# Mutating a nanobody against a YolD-like protein from Paenibacillaceae

The surface this nanobody covers is a patch of β-strands and adjoining loops on a YolD-like protein from Paenibacillaceae. Aromatic and aliphatic side chains lie across the strands, with polar residues around the edge. All structures here are computed, and every effect on binding is a prediction drawn from them, with nothing measured.

Target sequence: MMIPTEMQWNALLQRHATVTIHAKGQQVTGDLYNVTDEQVILIVPSKQDLFEVISRTDIDDISW

Starting nanobody: QVQLVESGGGLVRPGGSLRLSCAASGSDISFFAMGWYRQAPGKQRELVARIIPRDITAYADSVKGRFTISRDNAKNAVYLQMNSLKPEDTAVYYCNAINLLDGVAEYWGQGTQVTVSS

Folding the sequences together gives this model.
């Protein structure tokens, strides 16, 4: 698929978008909570810890 | 820099109740994932309950229906109400905080002992 531009990341954050991230052969779906220079933080209600931290350099693609 | 101080532990009989408190200082915990973990002697530490922004909560299966996590933003504190306590709940309980705006800044309290015994 594709990696969002900075403007697209900001738009996704503003609307609390649900995204699916493919990283290191794994797939995580959650509500976008924060994006830093190095990481993406998702709220993942189905996960016992309730959130996931994904390194931006590990991301292969994102769908939204 | 965040400091976490647990209190409220003690000795209680099976079926009893305790309320644990975690007072936070150094930062506003409203942006944090707050949690309670426990560790019994000889066992690995396990997540008991977590609360994150928007008051979304999750619980370990072993405590569902008996334990309730909550927070009070005005007091910068998190609580664990423990009802129907069992000997298996005996452990040191730790407060944990993770800054969700950073994702890597994690803080732990020193723990409070809970003992459930006849």
């Amino acid at each position: 698929m594709m990696i969002p531009t900075e403007m697209q990341w900001n738009a996704l954050l503003q609307r609390h978008a649900t995204v699916t991230i493919h990283a290191k052969g794994q797939q995580v779906t959650g509500d976008l909570y924060n994006v830093t220079d190095e990481q993406v933080i998702l709220i993942v209600p189905s996960k016992q810890d309730l959130f996931e931290v994904i390194s931006r350099t590990d991301i292969d693609d994102i769908s939204w | 820099q965040v400091q976490l101080v647990e209190s409220g532990g003690g000795l209680v009989r099976p079926g009893g109740s305790l309320r644990l408190s975690c007072a936070a200082s150094g930062s506003d915990i409203s942006f944090f994932a707050m949690g309670w973990y426990r560790q019994a002697p000889g066992k690995q530490r396990e997540l008991v309950a977590r609360i994150i922004p928007r008051d979304i909560t999750a619980y370990a299966d072993s405590v569902k229906g008996r334990f309730t996590i909550s927070r009070d933003n005005a007091k910068n504190a998190v609580y664990l109400q423990m009802n129907s306590l069992k000997p298996e709940d005996t452990a040191v309980y730790y407060c944990n905080a993770i800054n969700l705006l950073d994702g890597v800044a994690e803080y732990w309290g020193q723990g409070t002992q809970v003992t459930v015994s006849s």

Residues are numbered sequentially along each chain, without an antibody numbering scheme. At the start, binder R50, I52, I56 and A58 of CDR2 surround target L50, while framework L47 lies against target Q48 and D49. Binder A33 of CDR1, R50, and I98 and L100 of CDR3 meet target F51, and binder P53 and L100 rest on target Y33. Each mutant is built on the working design, the best sequence so far, and compared with it.

## I52V/Y59N/G103A

Following I52V/Y59N/G103A, the nanobody is predicted to bind more strongly. In CDR2, the smaller V52 keeps the isoleucine's contacts with target I43 and L50, and position 59 only grazes target Q48 either way. In CDR3, A103 adds a methyl group and settles against target V53, which glycine merely brushed. Binder L100 also gains target I41, while binder R50 loses its packing against target D49. Closer hydrophobic contact by CDR3 may explain the gain, though no mutation is isolated. All three enter the working design.

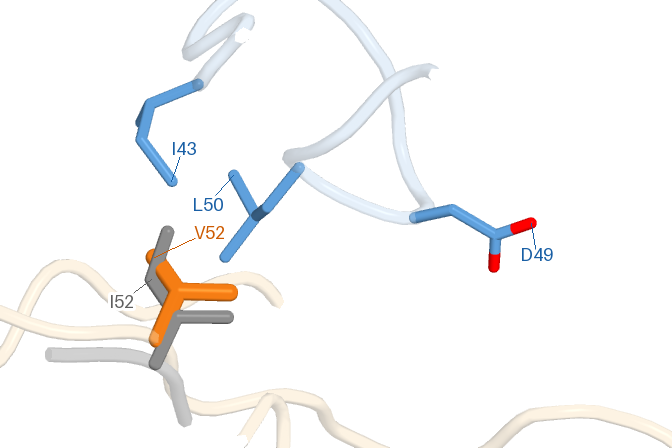
I52V beside target I43, D49 and L50, with the old side chain in gray, the new one in orange and target residues in blue. These views use one predicted model apiece and draw its polar contacts as dashes; the text follows the consensus of the predictions, so the two can differ.

## R50Y/P53I/I98Y

Versus the working design, R50Y/P53I/I98Y is predicted to bind far worse, and no reliable pose emerges. Binder R50 has been forming a salt bridge with target D49 and a hydrogen bond to its backbone, and tyrosine lacks the charge for that bridge. The other mutations put larger groups where binder P53 meets target Y33 and binder I98 meets target F51. Lost charge pairing and crowding are both plausible causes.

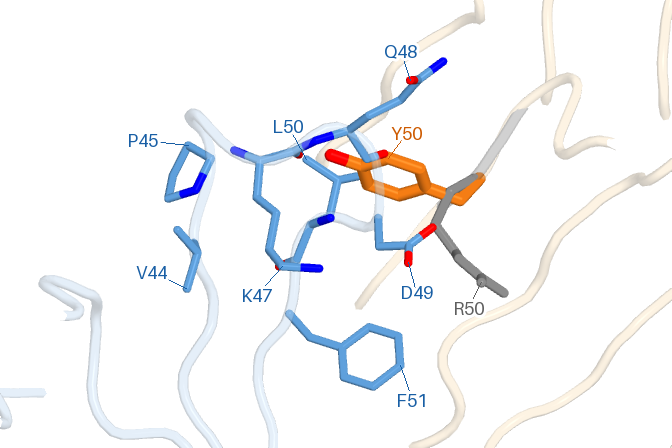
R50Y laid onto the earlier design's pose, near target Q48, D49, L50 and F51.

## R50G/L100I

Predicted affinity after R50G/L100I stands far below that of the working design. The nanobody adopts a different pose, in which G50, with no side chain to reach target D49, only skims target Y33 and F51. Binder L100 has been covering target Y33, I41 and F51 and hydrogen-bonding through its backbone to target N34, whereas I100 lies against target L13, Q14 and H16. Either mutation could be what dislodges the binder.

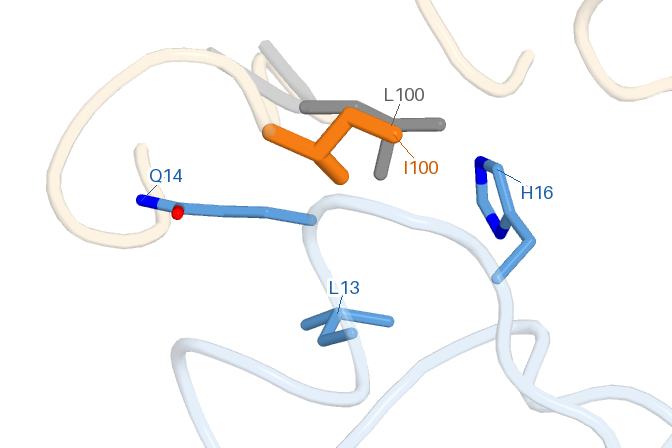
L100I with the old binder laid onto the new pose, beside target L13, Q14 and H16.

## F31Y

The F31Y mutant is classed as roughly neutral for predicted affinity. This CDR1 residue makes only glancing contact with target Y33 as either phenylalanine or tyrosine. The added hydroxyl appears to find no partner, and the working design keeps F31.

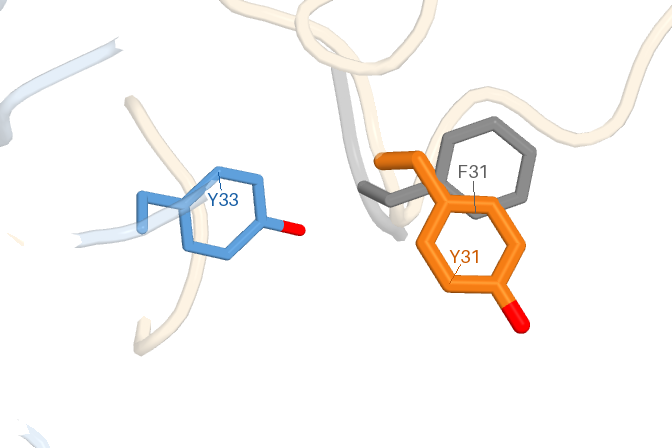
F31Y next to target Y33.

## V52I/P53Y

In models of the complex, V52I/P53Y binds less favorably than the working design. The pose changes: binder residue 52 leaves target I43 and L50 for P45, and residue 53 leaves target Y33 to lie on I43 and hydrogen-bond to D31. Isoleucine at 52 is compatible with the original pose in the starting nanobody, so suspicion falls on replacing the compact, rigid proline with a large ring.

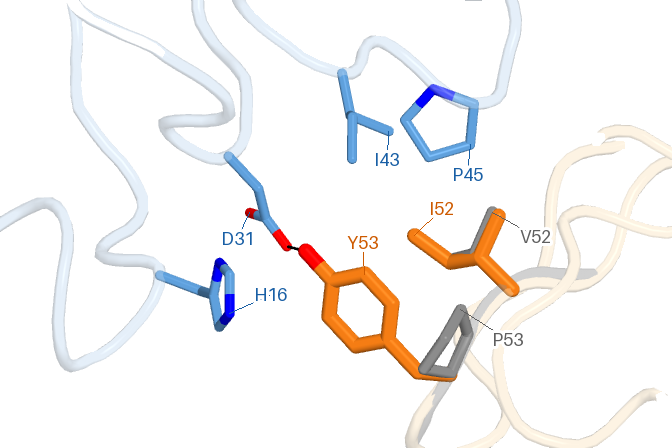
V52I/P53Y with the old binder laid onto the new pose, among target H16, D31, I43 and P45.

## R54K

R54K leaves predicted binding about as it is. Binder R54 in CDR2 hydrogen-bonds to target H16, while lysine keeps the charge but makes no lasting contact. The bond seems to be worth little, as is common where water competes for polar groups. R54 stays.

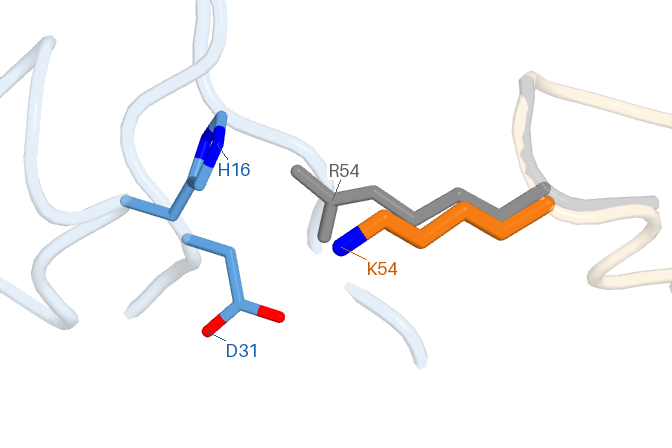
R54K near target H16 and D31.

## F31M/L101Y

With F31M/L101Y in place, the nanobody is expected to bind more weakly. Binder M31 gains a backbone hydrogen bond to target Y33, and binder R50 regains packing against target D49. In CDR3, Y101 retains the backbone hydrogen bond to target N34 but loses the leucine's packing against it. A poorer fit of the flat ring may outweigh the gains, although the methionine could also contribute.

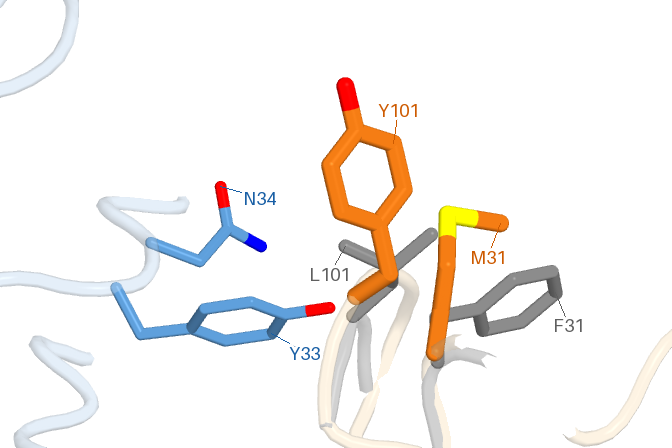
L101Y and F31M beside target Y33 and N34.

## V52Y/T57I

Against the working design, V52Y/T57I binds far worse in the prediction, which yields no trustworthy placement. Binder V52 fits against target I43 and L50, while T57 has only a faint contact with L50. The likelier problem is a tyrosine too large for the space that valine fills, but the two mutations are not separated.

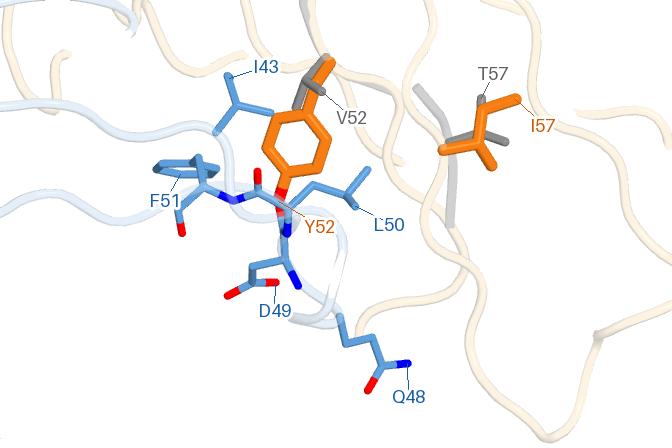
V52Y/T57I laid onto the earlier design's pose, with target I43, Q48, D49, L50 and F51.

## A58S

Computed affinity after A58S stands above that of the working design. Alanine at this CDR2 position touches only target L50. Serine keeps that contact, adds packing against target Q48 and hydrogen-bonds to the Q48 backbone. Nearby, binder R50 shifts its packing from target L50 to D49. The gain belongs to this one mutation, probably because a small hydroxyl can reach the loop backbone without crowding it. S58 joins the working design.

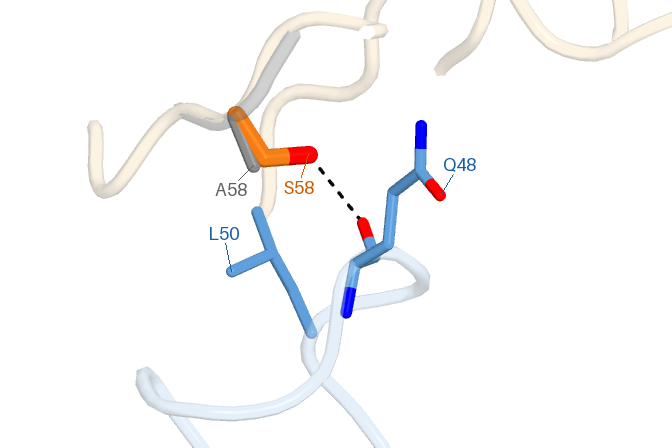
A58S beside target Q48 and L50.

## L101F

The L101F mutant is predicted to be strongly affinity-reducing. Binder L101 rests on target Y33 and N34, but phenylalanine gives up both and lies on target H16. Binder R54 loses its hydrogen bond to H16, and binder R50 picks up target L50. Since R54K sheds the same bond at no clear cost, the lost leucine contacts are the better explanation. Hydrophobicity alone does not seem to be enough at 101.

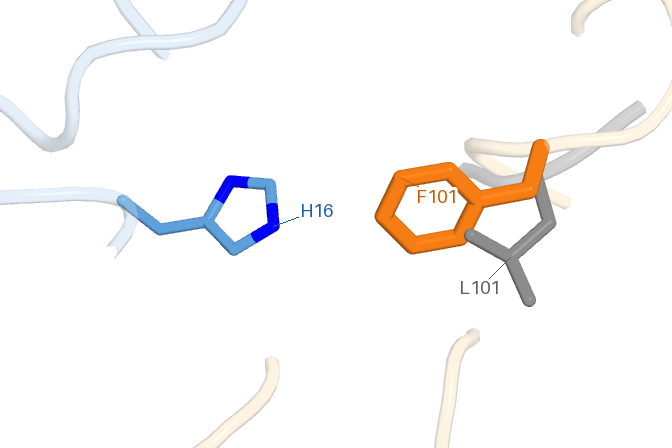
L101F with the old binder laid onto the new pose, next to target H16.

## I98T/L101D/V104D

In the modeled complex, I98T/L101D/V104D binds far less favorably than the working design, with no dependable pose. Binder I98 has been lying on target F51, L101 on target Y33 and N34, and V104 on target V53. All three CDR3 residues become polar or charged. Burying carboxylates against a largely nonpolar surface is costly, and the target's net negative charge may add repulsion.

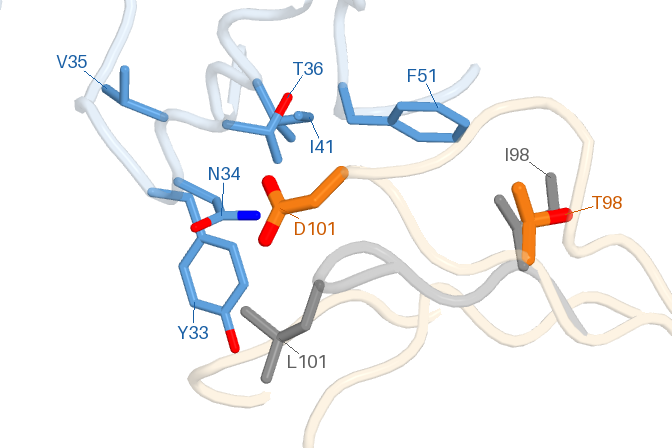
L101D and I98T laid onto the earlier design's pose, near target Y33, N34, I41 and F51.

## T57V/S58N/L100F

The predicted effect of T57V/S58N/L100F is to weaken binding. Binder residue 57 remains at the fringe of target L50. N58 preserves the hydrogen bond to the target Q48 backbone and the contact with L50, but no longer packs against Q48. F100 keeps the leucine's partners, target Y33, I41, F51 and N34, although neighboring binder L101 loses its packing on N34. The larger side chains may fit less snugly, but these modest changes do not identify a culprit.

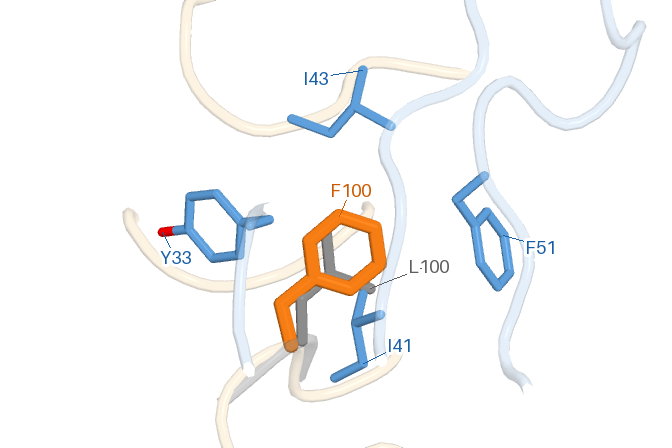
L100F among target Y33, I41, I43 and F51.

## F31L/L101Y

Following F31L/L101Y, the nanobody is computed to bind more weakly. It takes a different pose, with binder L31 on target H16 instead of near Y33. Binder Y101 still touches target Y33, but trades N34 for packing and a hydrogen bond with H16. The mutations are not separated, yet the result agrees with the earlier signs that an aromatic ring suits position 101 poorly.

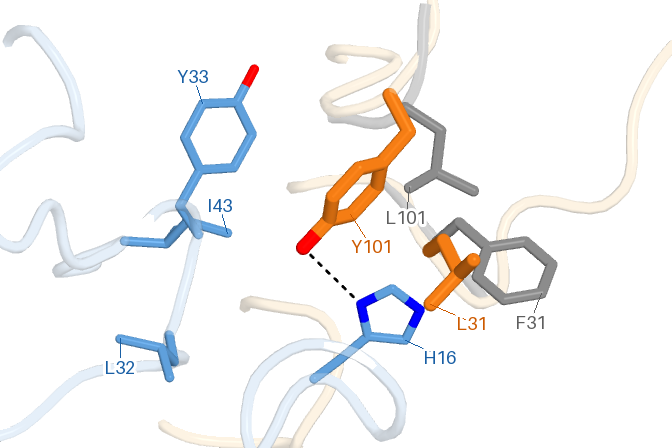
L101Y and F31L with the old binder laid onto the new pose, near target H16, L32, Y33 and I43.

## F31L/R50L/P53G

Relative to the working design, F31L/R50L/P53G is predicted to bind far worse, and its placement is uncertain. Binder R50 has been touching target D49 and F51 and hydrogen-bonding to the D49 backbone, a bond that a leucine side chain cannot make. Glycine removes the proline ring from target Y33 and probably loosens CDR2. These losses look more serious than the change at binder F31, which only brushes Y33.

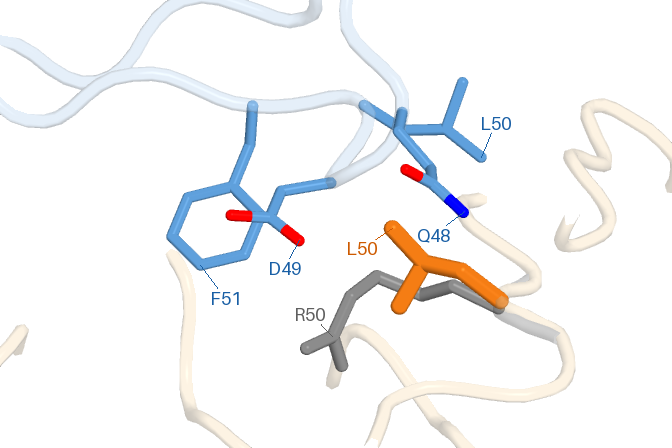
R50L laid onto the earlier design's pose, beside target Q48, D49, L50 and F51.

## S58F/L100I/L101H

Expected affinity after S58F/L100I/L101H falls far below that of the working design, and the model settles on no convincing pose. Phenylalanine at 58 removes the hydroxyl and puts bulk against target Q48 and L50. In CDR3, isoleucine moves the branch point of the side chain covering target Y33, I41 and F51, and histidine replaces the leucine beside target N34. Any of these could disrupt the fit.

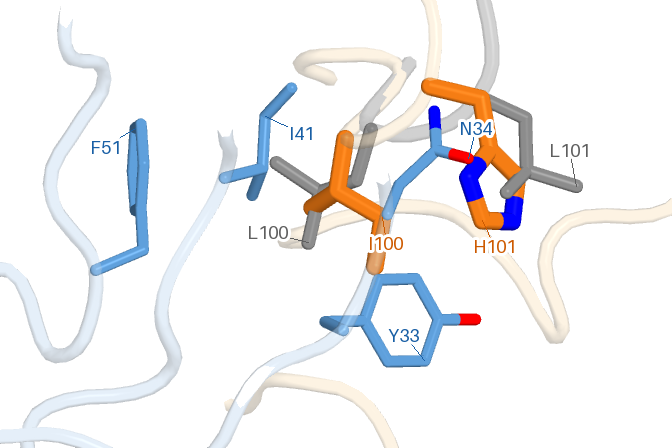
L100I and L101H laid onto the earlier design's pose, with target Y33, N34, I41 and F51.

## F31H/V104N

The F31H/V104N mutant is classed as affinity-enhancing in the prediction. Binder H31 hydrogen-bonds to target Y33, which phenylalanine only grazed. Binder N104 exchanges the valine's packing on target V53 for a hydrogen bond to target Q39. Binder R50 also recovers its salt bridge with target D49 and packs on L50 in place of F51. Neutral polar groups seem to suit these edges of the interface, though the credit cannot be divided. Both mutations enter the working design.

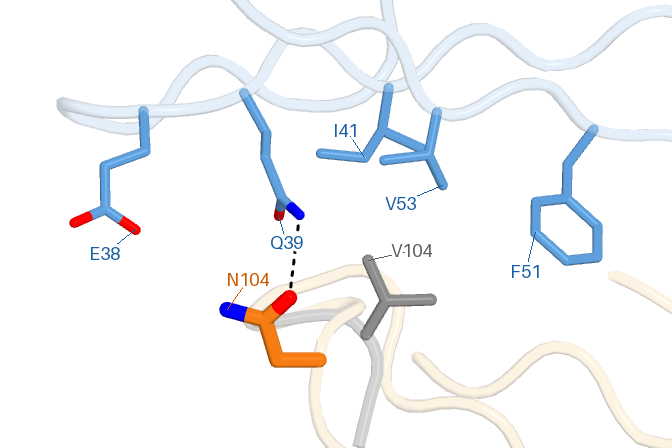
V104N near target E38, Q39, I41, F51 and V53.

## I56L

In the computed complex, I56L binds about as favorably as the working design. Leucine at this CDR2 position keeps the contact with target L50 and also reaches target P45. The extra contact brings no clear benefit, so either aliphatic shape seems adequate. I56 stays.

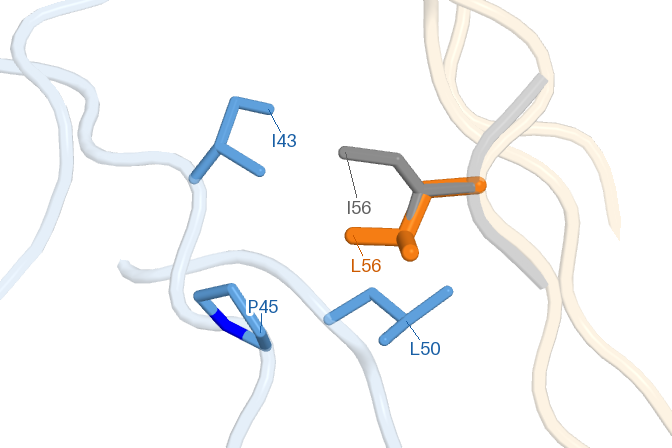
I56L beside target I43, P45 and L50.

## P53L

P53L is predicted to weaken binding greatly. The pose changes, and the leucine lies against target H16 instead of Y33, where the proline sat. This single mutation shows a sensitivity that the earlier combinations could only suggest. Proline probably both fits the tyrosine and holds CDR2 in shape, a role consistent with the poor predictions for mutants carrying isoleucine, tyrosine or glycine here.

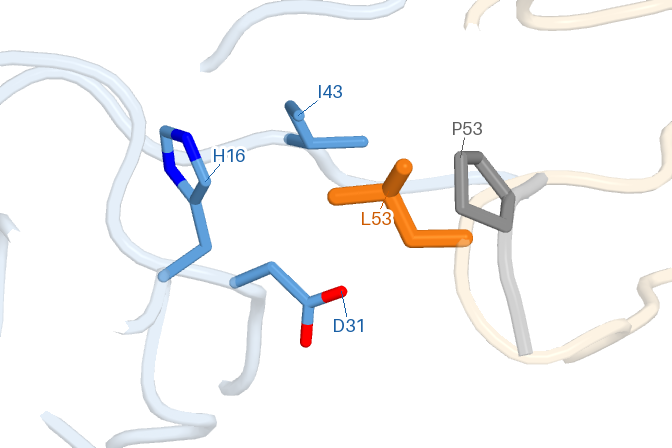
P53L with the old binder laid onto the new pose, near target H16, D31 and I43.

## R50V/S58Y/N104D

Following R50V/S58Y/N104D, the nanobody is expected to bind far more weakly, and no credible pose is found. Valine at 50 cannot reproduce the salt bridge or backbone hydrogen bond with target D49. Tyrosine at 58 is much larger than the serine tucked against target Q48 and L50, and aspartate at 104 puts a negative charge by target Q39, next to acidic E38. Each is a plausible liability.

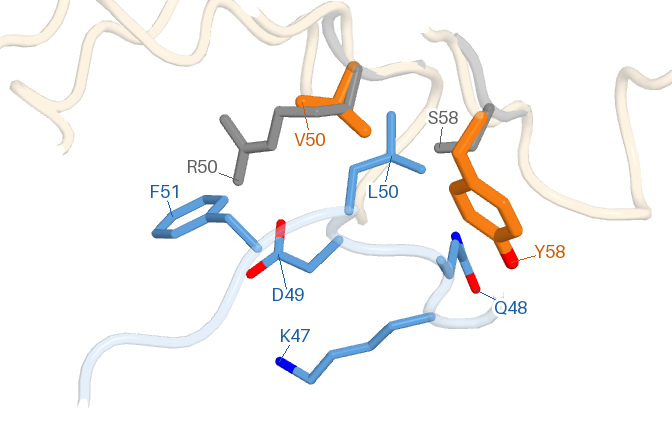
S58Y and R50V laid onto the earlier design's pose, with target K47, Q48, D49, L50 and F51.

## The resulting design and the target's preferences

The best design overall carries F31H/I52V/A58S/Y59N/G103A/V104N. It is predicted to bind far better than the starting nanobody, and its interface is modeled with confidence.

Final nanobody: QVQLVESGGGLVRPGGSLRLSCAASGSDISHFAMGWYRQAPGKQRELVARIVPRDITSNADSVKGRFTISRDNAKNAVYLQMNSLKPEDTAVYYCNAINLLDANAEYWGQGTQVTVSS

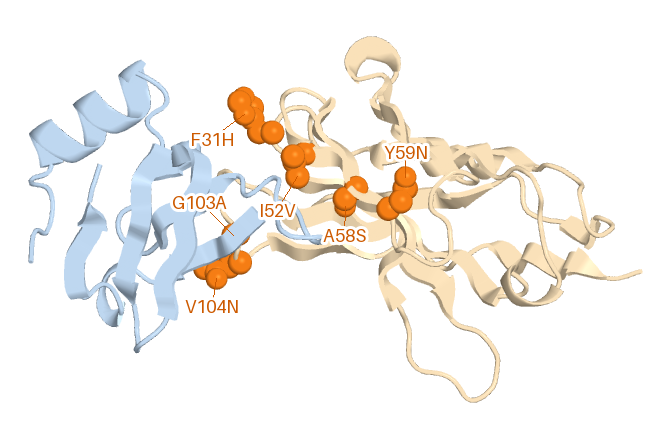
The whole final complex, with the target in pale blue, the binder in pale orange and side chains that differ from the start as orange spheres.

On the strands, the predictions favor aliphatic side chains of closely matched shape. Binder A33 and I98 meet target F51, binder L100 spans target Y33, I41 and F51, and binder A103 touches target V53. Single mutations most directly support proline at 53, against target Y33, and leucine at 101, against target N34.

At the target's Q48–L50 loop, the predictions favor a mix of polar and hydrophobic partners. Binder R50 pairs with target D49, and every mutant lacking it fares far worse, though always alongside other changes. Binder S58 supplies a small donor to the target Q48 backbone, while valine at 52 and isoleucine or leucine at 56 cover target L50.

At the edges, the models favor neutral hydrogen-bonding groups, with binder H31 toward target Y33 and binder N104 toward target Q39, whereas the bond from binder R54 to target H16 appears dispensable. They argue against replacing P53 or R50 and against aromatic rings at 101. Less directly, they disfavor bulky residues at 52 and 58, substitutes for L100, and acidic side chains at 101 and 104.